# Shaping a minibinder to a lipocalin-like surface

The binder covers a stretch of β-strands and adjoining loops on a lipocalin-like domain-containing protein from Chitinophagaceae. The strands present aromatic and aliphatic side chains, while lysines, aspartates and other polar residues lie around them. Our starting point is a helical minibinder of 67 residues. Every structure and every effect on binding here is computed, and none is measured.

Target: MKNVFGFLLILLLSNNAHAQRFPADFVGYWKGEINWYQQGKAESKTIPMQLRIRATDTIGQFTWQIIYGDKDTDNRPYVLKPVDTTKGHWVVDERNGIFLDQFWIGNKLSGVFSVNGSTIFNSYWLENGQLYVEYASVPVKPLARTGDGTDSSPFVDSYNIKSIQRGVLKRVP

Starting binder: EPLSDEKMEELLEKLIPIFISGDMGSMVLFFDLVDDYGATDEEIDELFEFLQDLMEEIDKEEEEEEQ

This is the structural model for those sequences.
Amino acid sequence: MKNVFGFLLILLLSNNAHAQRFPADFVGYWKGEINWYQQGKAESKTIPMQLRIRATDTIGQFTWQIIYGDKDTDNRPYVLKPVDTTKGHWVVDERNGIFLDQFWIGNKLSGVFSVNGSTIFNSYWLENGQLYVEYASVPVKPLARTGDGTDSSPFVDSYNIKSIQRGVLKRVP
Amino acid sequence: EPLSDEKMEELLEKLIPIFISGDMGSMVLFFDLVDDYGATDEEIDELFEFLQDLMEEIDKEEEEEEQ
């Protein structure tokens, strides 16, 4: 009797343990490619990409090192720092005076920042043991405003998406 | 159709500061700019390799100055 109930409870608790732990589950050396998808083009252009995520000597801080290309020398050693982890709020410190807010929501790290007339959306998430990366570029100027400003038809701005960059990175030993 | 020399120089002048900053958006901006100029795949590869080499040279010089 007791062993059967204990076994069922353990199974139920195990089934409820699907929530990912950030950034702990992201720790690793991730390598793959990022694909650049353009409007009106069937084929993407591919660039090698690495993401190196390791705990630092400062508790709660992790590297967020991004490397593009087939050379390990283009190294931007960003640091991921906590801001308010009860809200999933982190920041990527680019170590040059730029700080990019990142938000852990729904098992995905998401950020939004604007530079040179574009708003850029970044996403990082784990799926099937692989690290997915996505960027989208959205010009700050709307394509169109529609609606008539009534409750049933509020004004809505619509935006262009110039390109999507998407990558799948595998953990490397 | 390859870019004219003038357009290639103009594009490179815009790309260099993007790569020097090395911010998380820099590759997005790189791709947006080369697309805006209509660069060929070959020109994009050449620009990427050149800018990668430039960043490597700058990083090497900074390390030597810190020694």

Each round makes swaps in the template, the best design so far, and is compared with it. Swapped residues always belong to the binder, and the partners they touch belong to the target.

## Round 1: F48N and E56Q

In the binder's third helix, Phe48 rests against the target's Ile47, Tyr68 and Gly69, and Glu56 hydrogen-bonds to Thr73. Predicted affinity falls, and the model cannot place the binder reliably. Trading a large ring for a small amide probably costs hydrophobic packing, though the swaps cannot be separated.

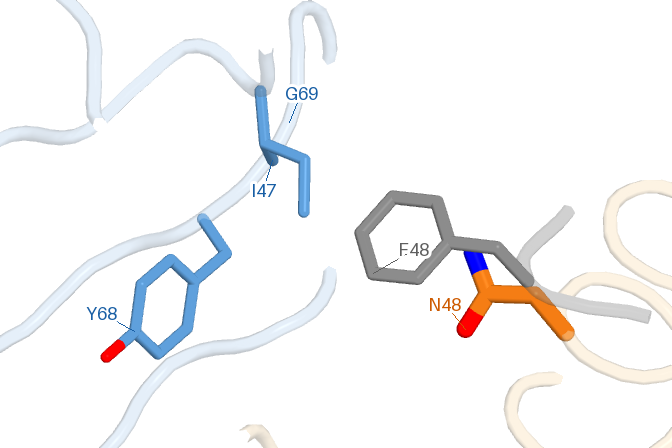
F48N by the target's Ile47, Tyr68 and Gly69, with the old side chain gray, the new one orange and target residues blue. Throughout, dashed lines are the polar contacts of just the one model drawn; a bond that most other predictions lack is treated as absent in the text.

## Round 2: M27I and D35A

In the second helix, Met27 touches the target's Tyr68, while Asp35 leans on Trp36 and hydrogen-bonds to Gln38. Predicted binding is unchanged. The new residues keep the aromatic contacts, and the lost Gln38 bond seems dispensable.

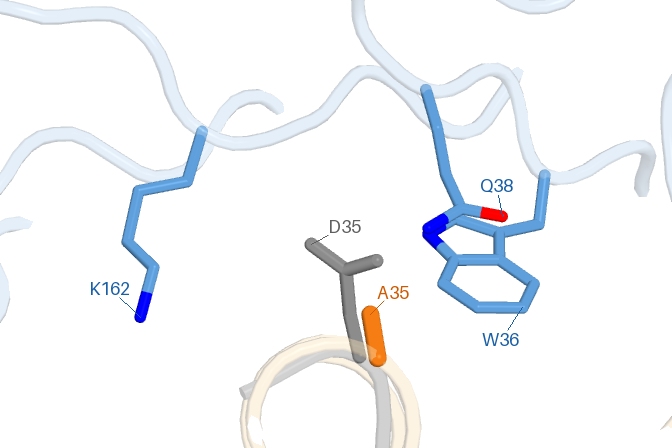
D35A near the target's Trp36, Gln38 and Lys162.

## Round 3: L29W and D32E

Leu29 lies against the target's Val115, Asn116 and Ile120; Asp32 hydrogen-bonds to Ser137 and Ser163 beside Lys162. The predicted effect is neutral. Tryptophan exchanges Ile120 for Ser118, suggesting room for bulk, and glutamate retains Ser137 and Lys162.

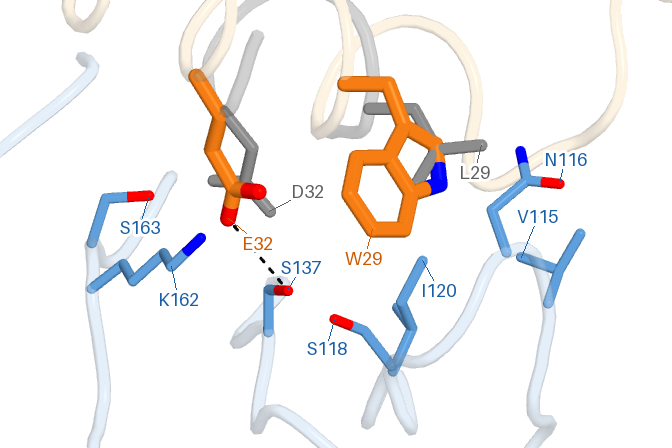
L29W and D32E among the target's Val115, Ile120, Ser137 and Lys162.

## Round 4: S21E and Q52E

Ser21 makes a backbone hydrogen bond to the target's Asn96, and Gln52 bonds to Asp74 and the Tyr68 backbone. Predicted affinity holds steady. Glu21 only grazes Asn96 and Glu52 switches to the Asp70 backbone, so these polar links look adaptable.

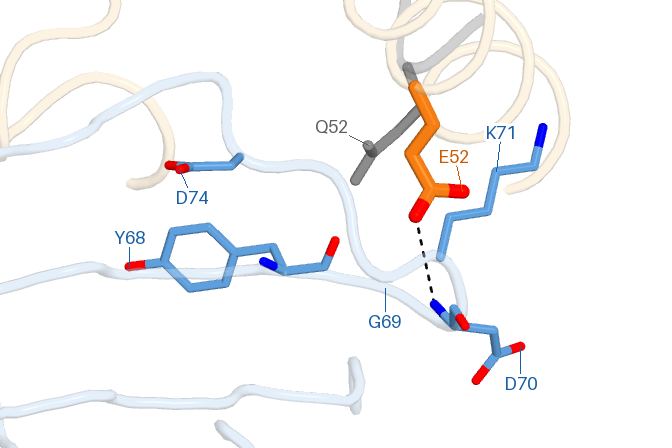
Q52E by the target's Tyr68, Asp70 and Asp74.

## Round 5: D23T and M24P

In a binder loop, Asp23 sits near the target's like-charged Glu94. Met24 nestles among Ile66, Tyr78, Leu100, Phe113 and Asn122, with backbone bonds to Tyr78 and Glu94. The pair comes out level in the prediction. Proline loses those bonds but touches Ile98, Leu100 and Phe113, and threonine meets Val115. Relief of charge repulsion may offset the losses.

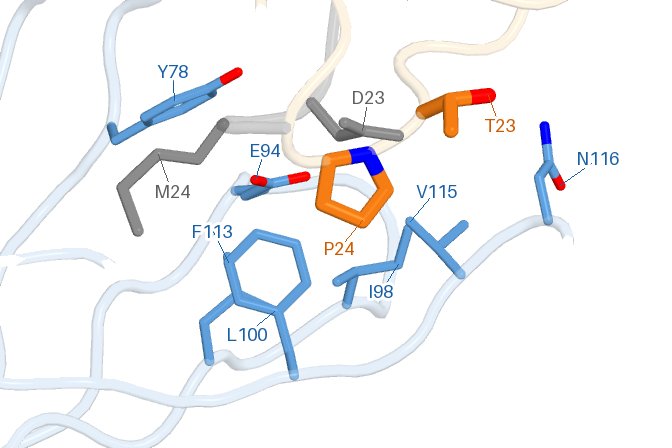
M24P and D23T near the target's Glu94, Leu100, Phe113 and Val115.

## Round 6: F31L and Q52N

Phe31 contacts the target's Trp36, Ile47 and Gln165, while Gln52 bonds to Tyr68 and Asp74. Predicted binding stays about the same. Leucine still covers Trp36 and Ile47, apparently well enough, and Asn52 touches Asp74 without hydrogen bonding.

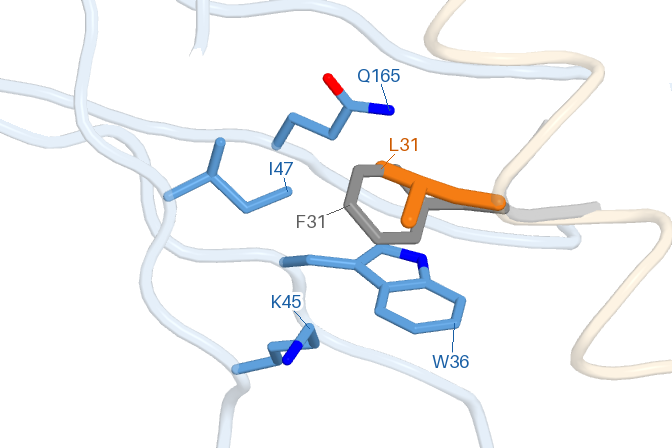
F31L beside the target's Trp36, Ile47 and Gln165.

## Round 7: D23E and V34L

Asp23 neighbors the target's Glu94, and Val34 touches Trp36. Predicted affinity hardly moves. Glu23 gains backbone bonds to Arg76 and Tyr78 but keeps the charge clash, while Leu34 loses steady contact. The changes may cancel.

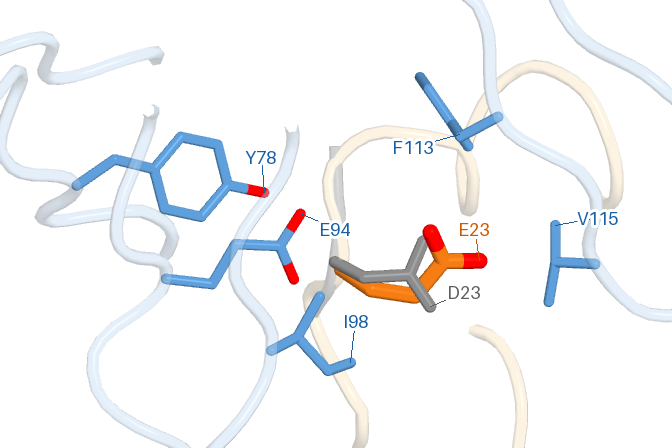
D23E near the target's Tyr78 and Glu94.

## Round 8: S21T and D53L

Ser21 bonds through its backbone to the target's Asn96, and Asp53 forms a salt bridge with Lys71. Predicted binding is unchanged. Threonine preserves the bond and leucine merely brushes Lys71, so that bridge seems to contribute little.

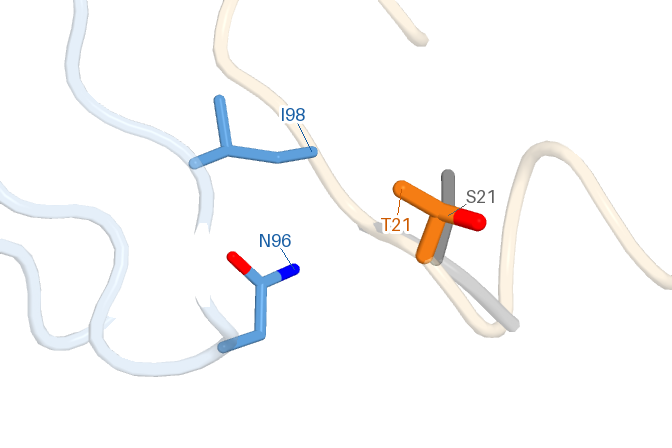
S21T beside the target's Asn96 and Ile98.

## Round 9: M27R and L29F

Met27 meets the target's Tyr68, and Leu29 meets Val115, Asn116 and Ile120. The predicted effect is negative, leaving no trustworthy binding arrangement. Since position 29 accepted tryptophan earlier, the likelier cause is arginine's charge in hydrophobic surroundings.

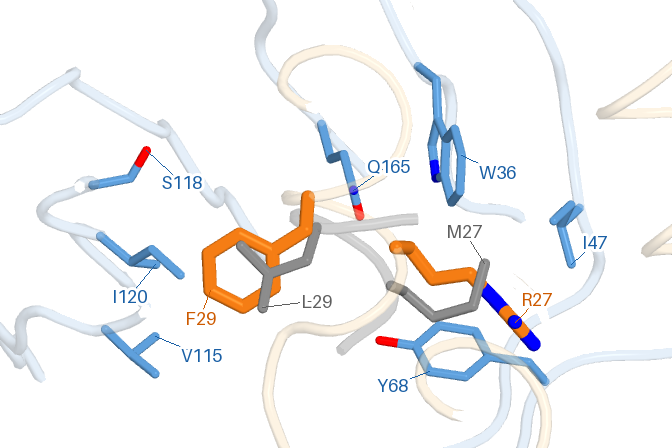
M27R and L29F with the target's Ile47, Tyr68, Val115 and Ile120.

## Round 10: I18V and F31M

Ile18, in the first helix, skims the target's Asn116; Phe31 lies against Trp36, Ile47 and Gln165. Predicted affinity is similar. Valine stays peripheral, while methionine keeps Trp36 and adds a backbone bond to Gln38. The binder's Met27 now reaches Trp36 as Asp35 lets go, perhaps compensating.

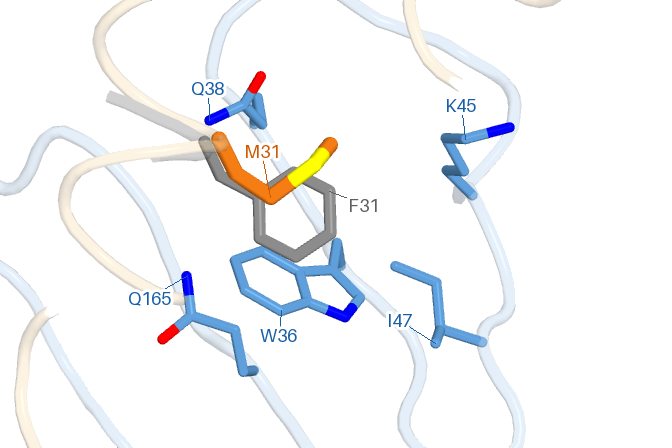
F31M near the target's Trp36, Gln38 and Ile47.

## Round 11: D45E and E56Y

The binder's Asp45 pairs with the target's Lys45, and Glu56 bonds to Thr73. The prediction shows no real change in binding. Glu45 drops the salt bridge, but the binder's Asp41 takes it over, and tyrosine still touches Thr73. Neighboring acids can apparently stand in for each other.

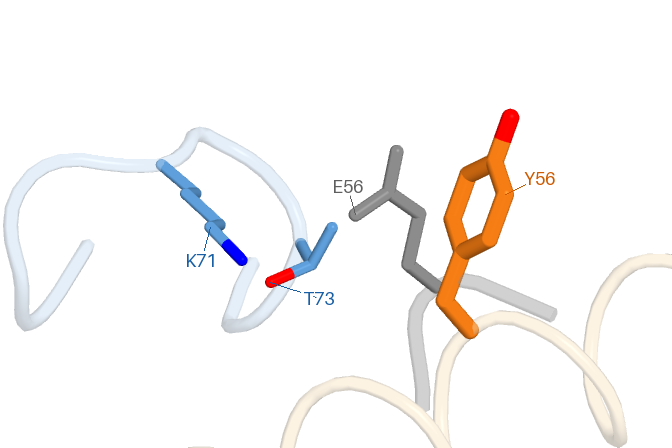
E56Y by the target's Lys71 and Thr73.

## Round 12: I18R and V28T

Ile18 is in faint contact with the target's Asn116, while Val28 sits among Ile120, Tyr135, Ser137 and Gln165. The predicted effect is neutral. Arginine remains marginal. Threonine, similar in shape to valine, loses Tyr135 but hydrogen-bonds to Gln165, plausibly an even trade.

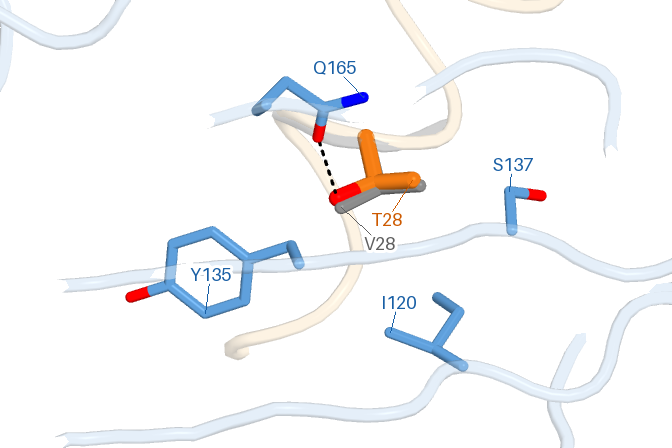
V28T among the target's Ile120, Tyr135, Ser137 and Gln165.

## Round 13: D32F and I44M

Asp32 engages the target's Ser137, Ser163 and Lys162, and Ile44 rests on Trp36 and Lys45. This design comes out behind in the prediction, with its placement uncertain. Phenylalanine cannot hydrogen-bond to the serines, a plausible cause, although Met44 may share responsibility.

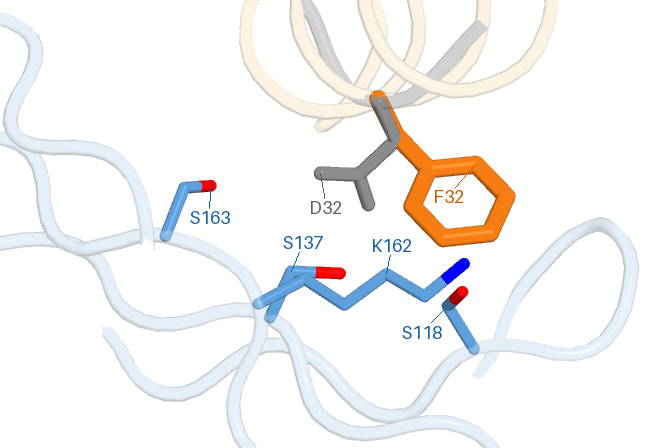
D32F facing the target's Ser137, Lys162 and Ser163.

## Round 14: D23G and M27L

Asp23 still lies close to the target's Glu94, and Met27 against Tyr68. Predicted affinity rises, and this becomes the template. Glycine removes the repulsion and makes a backbone bond to Tyr78; leucine keeps Tyr68 and adds a backbone bond to Gln165. Either could help, but removing the charge brought no net gain in round 5, so loop flexibility may also matter.

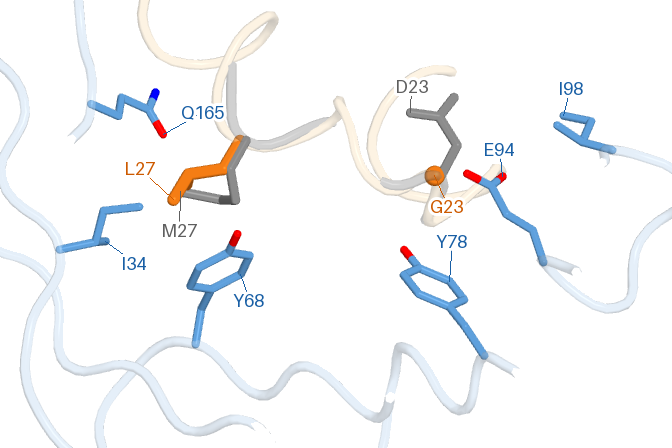
D23G and M27L with the target's Tyr68, Tyr78, Glu94 and Gln165.

## Round 15: F19L and M24L

Phe19 grazes the target's Arg76, and Met24 reaches into the patch around Leu100 and Phe113. Predicted binding is reduced. Leu19 remains peripheral, and Leu24 keeps the backbone bonds but loses Ile66 and Asn122. Proline lost those too without a net penalty, so the contacts alone do not explain the result.

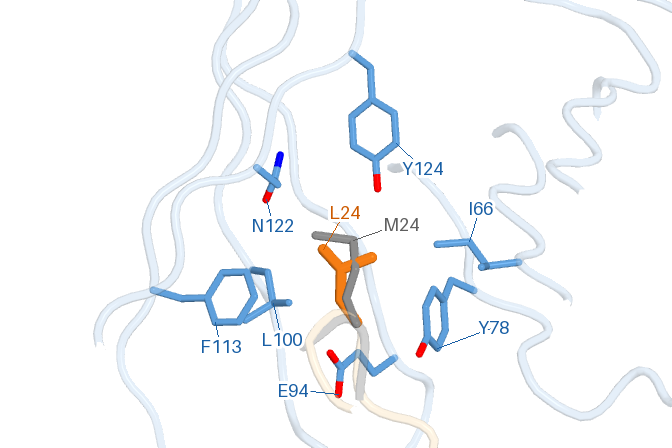
M24L among the target's Ile66, Leu100, Phe113 and Asn122.

## Round 16: S26R and D59N

Ser26 hydrogen-bonds to the target's Arg76, while Asp59 brushes Asp74 and Asn75. Predicted affinity is higher, and both swaps join the template. Arginine stretches along Tyr68, forms a salt bridge with Asp74, and bonds to Tyr78 and the Ile66 backbone. Asparagine bonds to the Thr73 backbone. Both make the binder less negative beside an acidic loop, which probably helps.

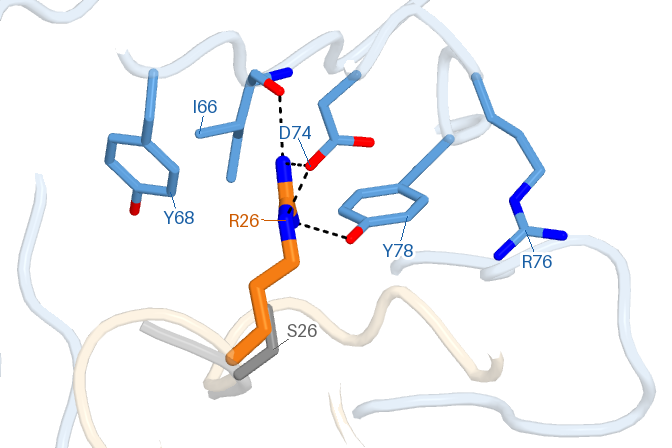
S26R with the target's Ile66, Tyr68, Asp74 and Tyr78.

## Round 17: L27I and D32Y

Leu27 touches the target's Tyr68 and Gln165, and Asp32 bonds to Ser137 and Ser163 next to Lys162. Predicted affinity falls sharply. Isoleucine keeps only Tyr68, and tyrosine only Lys162. This echoes round 13 in suggesting that an aromatic ring suits position 32 poorly, though losing Gln165 may add to the cost.

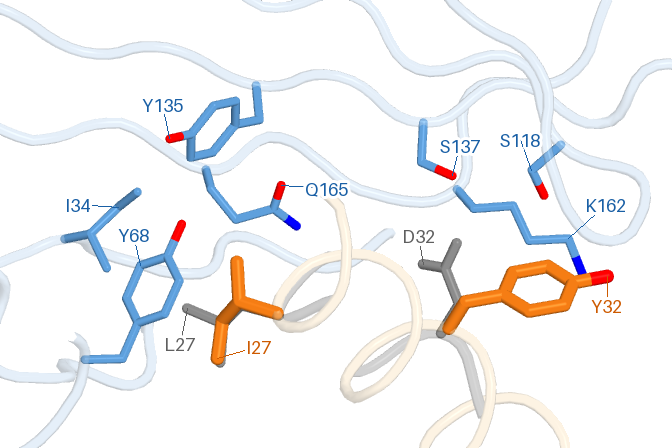
D32Y and L27I near the target's Tyr68, Ser137, Lys162 and Gln165.

## Round 18: L51I and E63K

Neither Leu51 nor Glu63, both in the third helix, has a steady partner on the target. Predicted binding is improved, and the pair enters the template. Lys63 forms a salt bridge with the target's Asp72, making charge reversal the likelier explanation. Ile51 still makes no lasting contact, but could act through the binder's own packing.

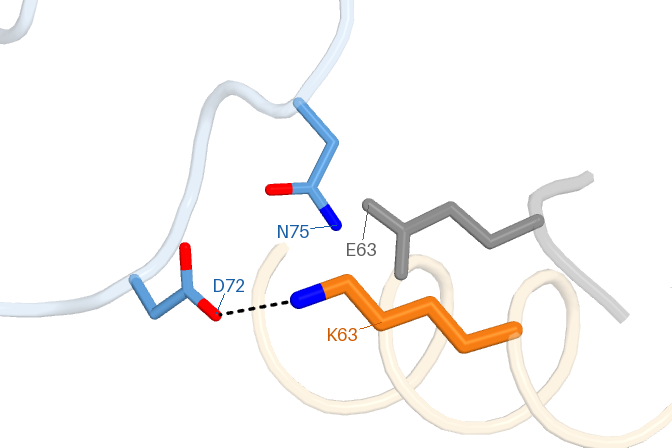
E63K beside the target's Asp72 and Asn75.

## Round 19: L29I and F48Y

Leu29 lies on the target's Val115 and Ile120, and Phe48 on Ile47, Tyr68 and Gly69. The predicted effect is strongly negative. Isoleucine retains only Val115 and tyrosine only Ile47, while the binder's Met24 loses Val92, Tyr124 and Tyr135. The added hydroxyl or the β-branched isoleucine may shift the whole binder.

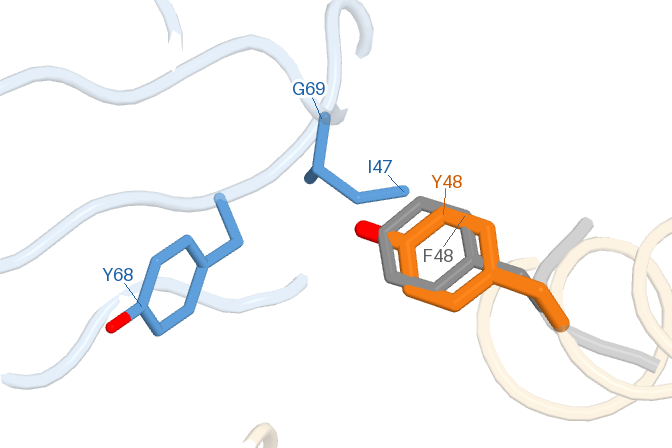
F48Y by the target's Ile47, Tyr68 and Gly69.

## What this target wants

The best design is the template from round 18, carrying D23G, S26R, M27L, L51I, D59N and E63K. Its predicted binding is far better than the starting design's, and its interface is modelled with confidence.

Final binder: EPLSDEKMEELLEKLIPIFISGGMGRLVLFFDLVDDYGATDEEIDELFEFIQDLMEEINKEEKEEEQ

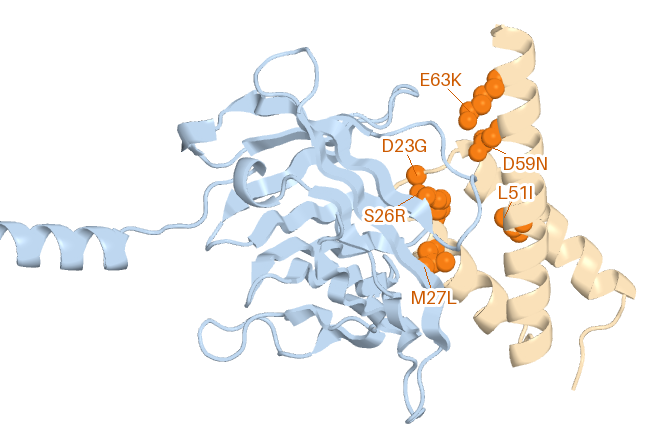
The final complex, with the target pale blue, the binder pale orange and the changed side chains as orange spheres.

Because swaps came in pairs, individual preferences remain inferences. The predictions favor a hydrophobic center: the binder's Met24 against the target's Leu100 and Phe113, Leu27 and Phe48 against Ile47 and Tyr68, and Val28 and Leu29 over Ile120. Binder position 31 covers the target's Trp36 and accepts phenylalanine, leucine or methionine.

Around that center, they favor matching the local charge. On the binder, that means glycine at 23 near the target's Glu94, an acid at 32 by Ser137 and Lys162, and Arg26, Asn59 and Lys63 on the side facing the acidic loop around Asp72 and Asp74. Binder positions 18, 21, 35, 52 and 53 appear forgiving.

The predictions argue against aromatic rings at binder position 32, arginine at 27, and asparagine or tyrosine in place of Phe48. Leucine at 24 and isoleucine at 29 also deserve caution, however conservative they look.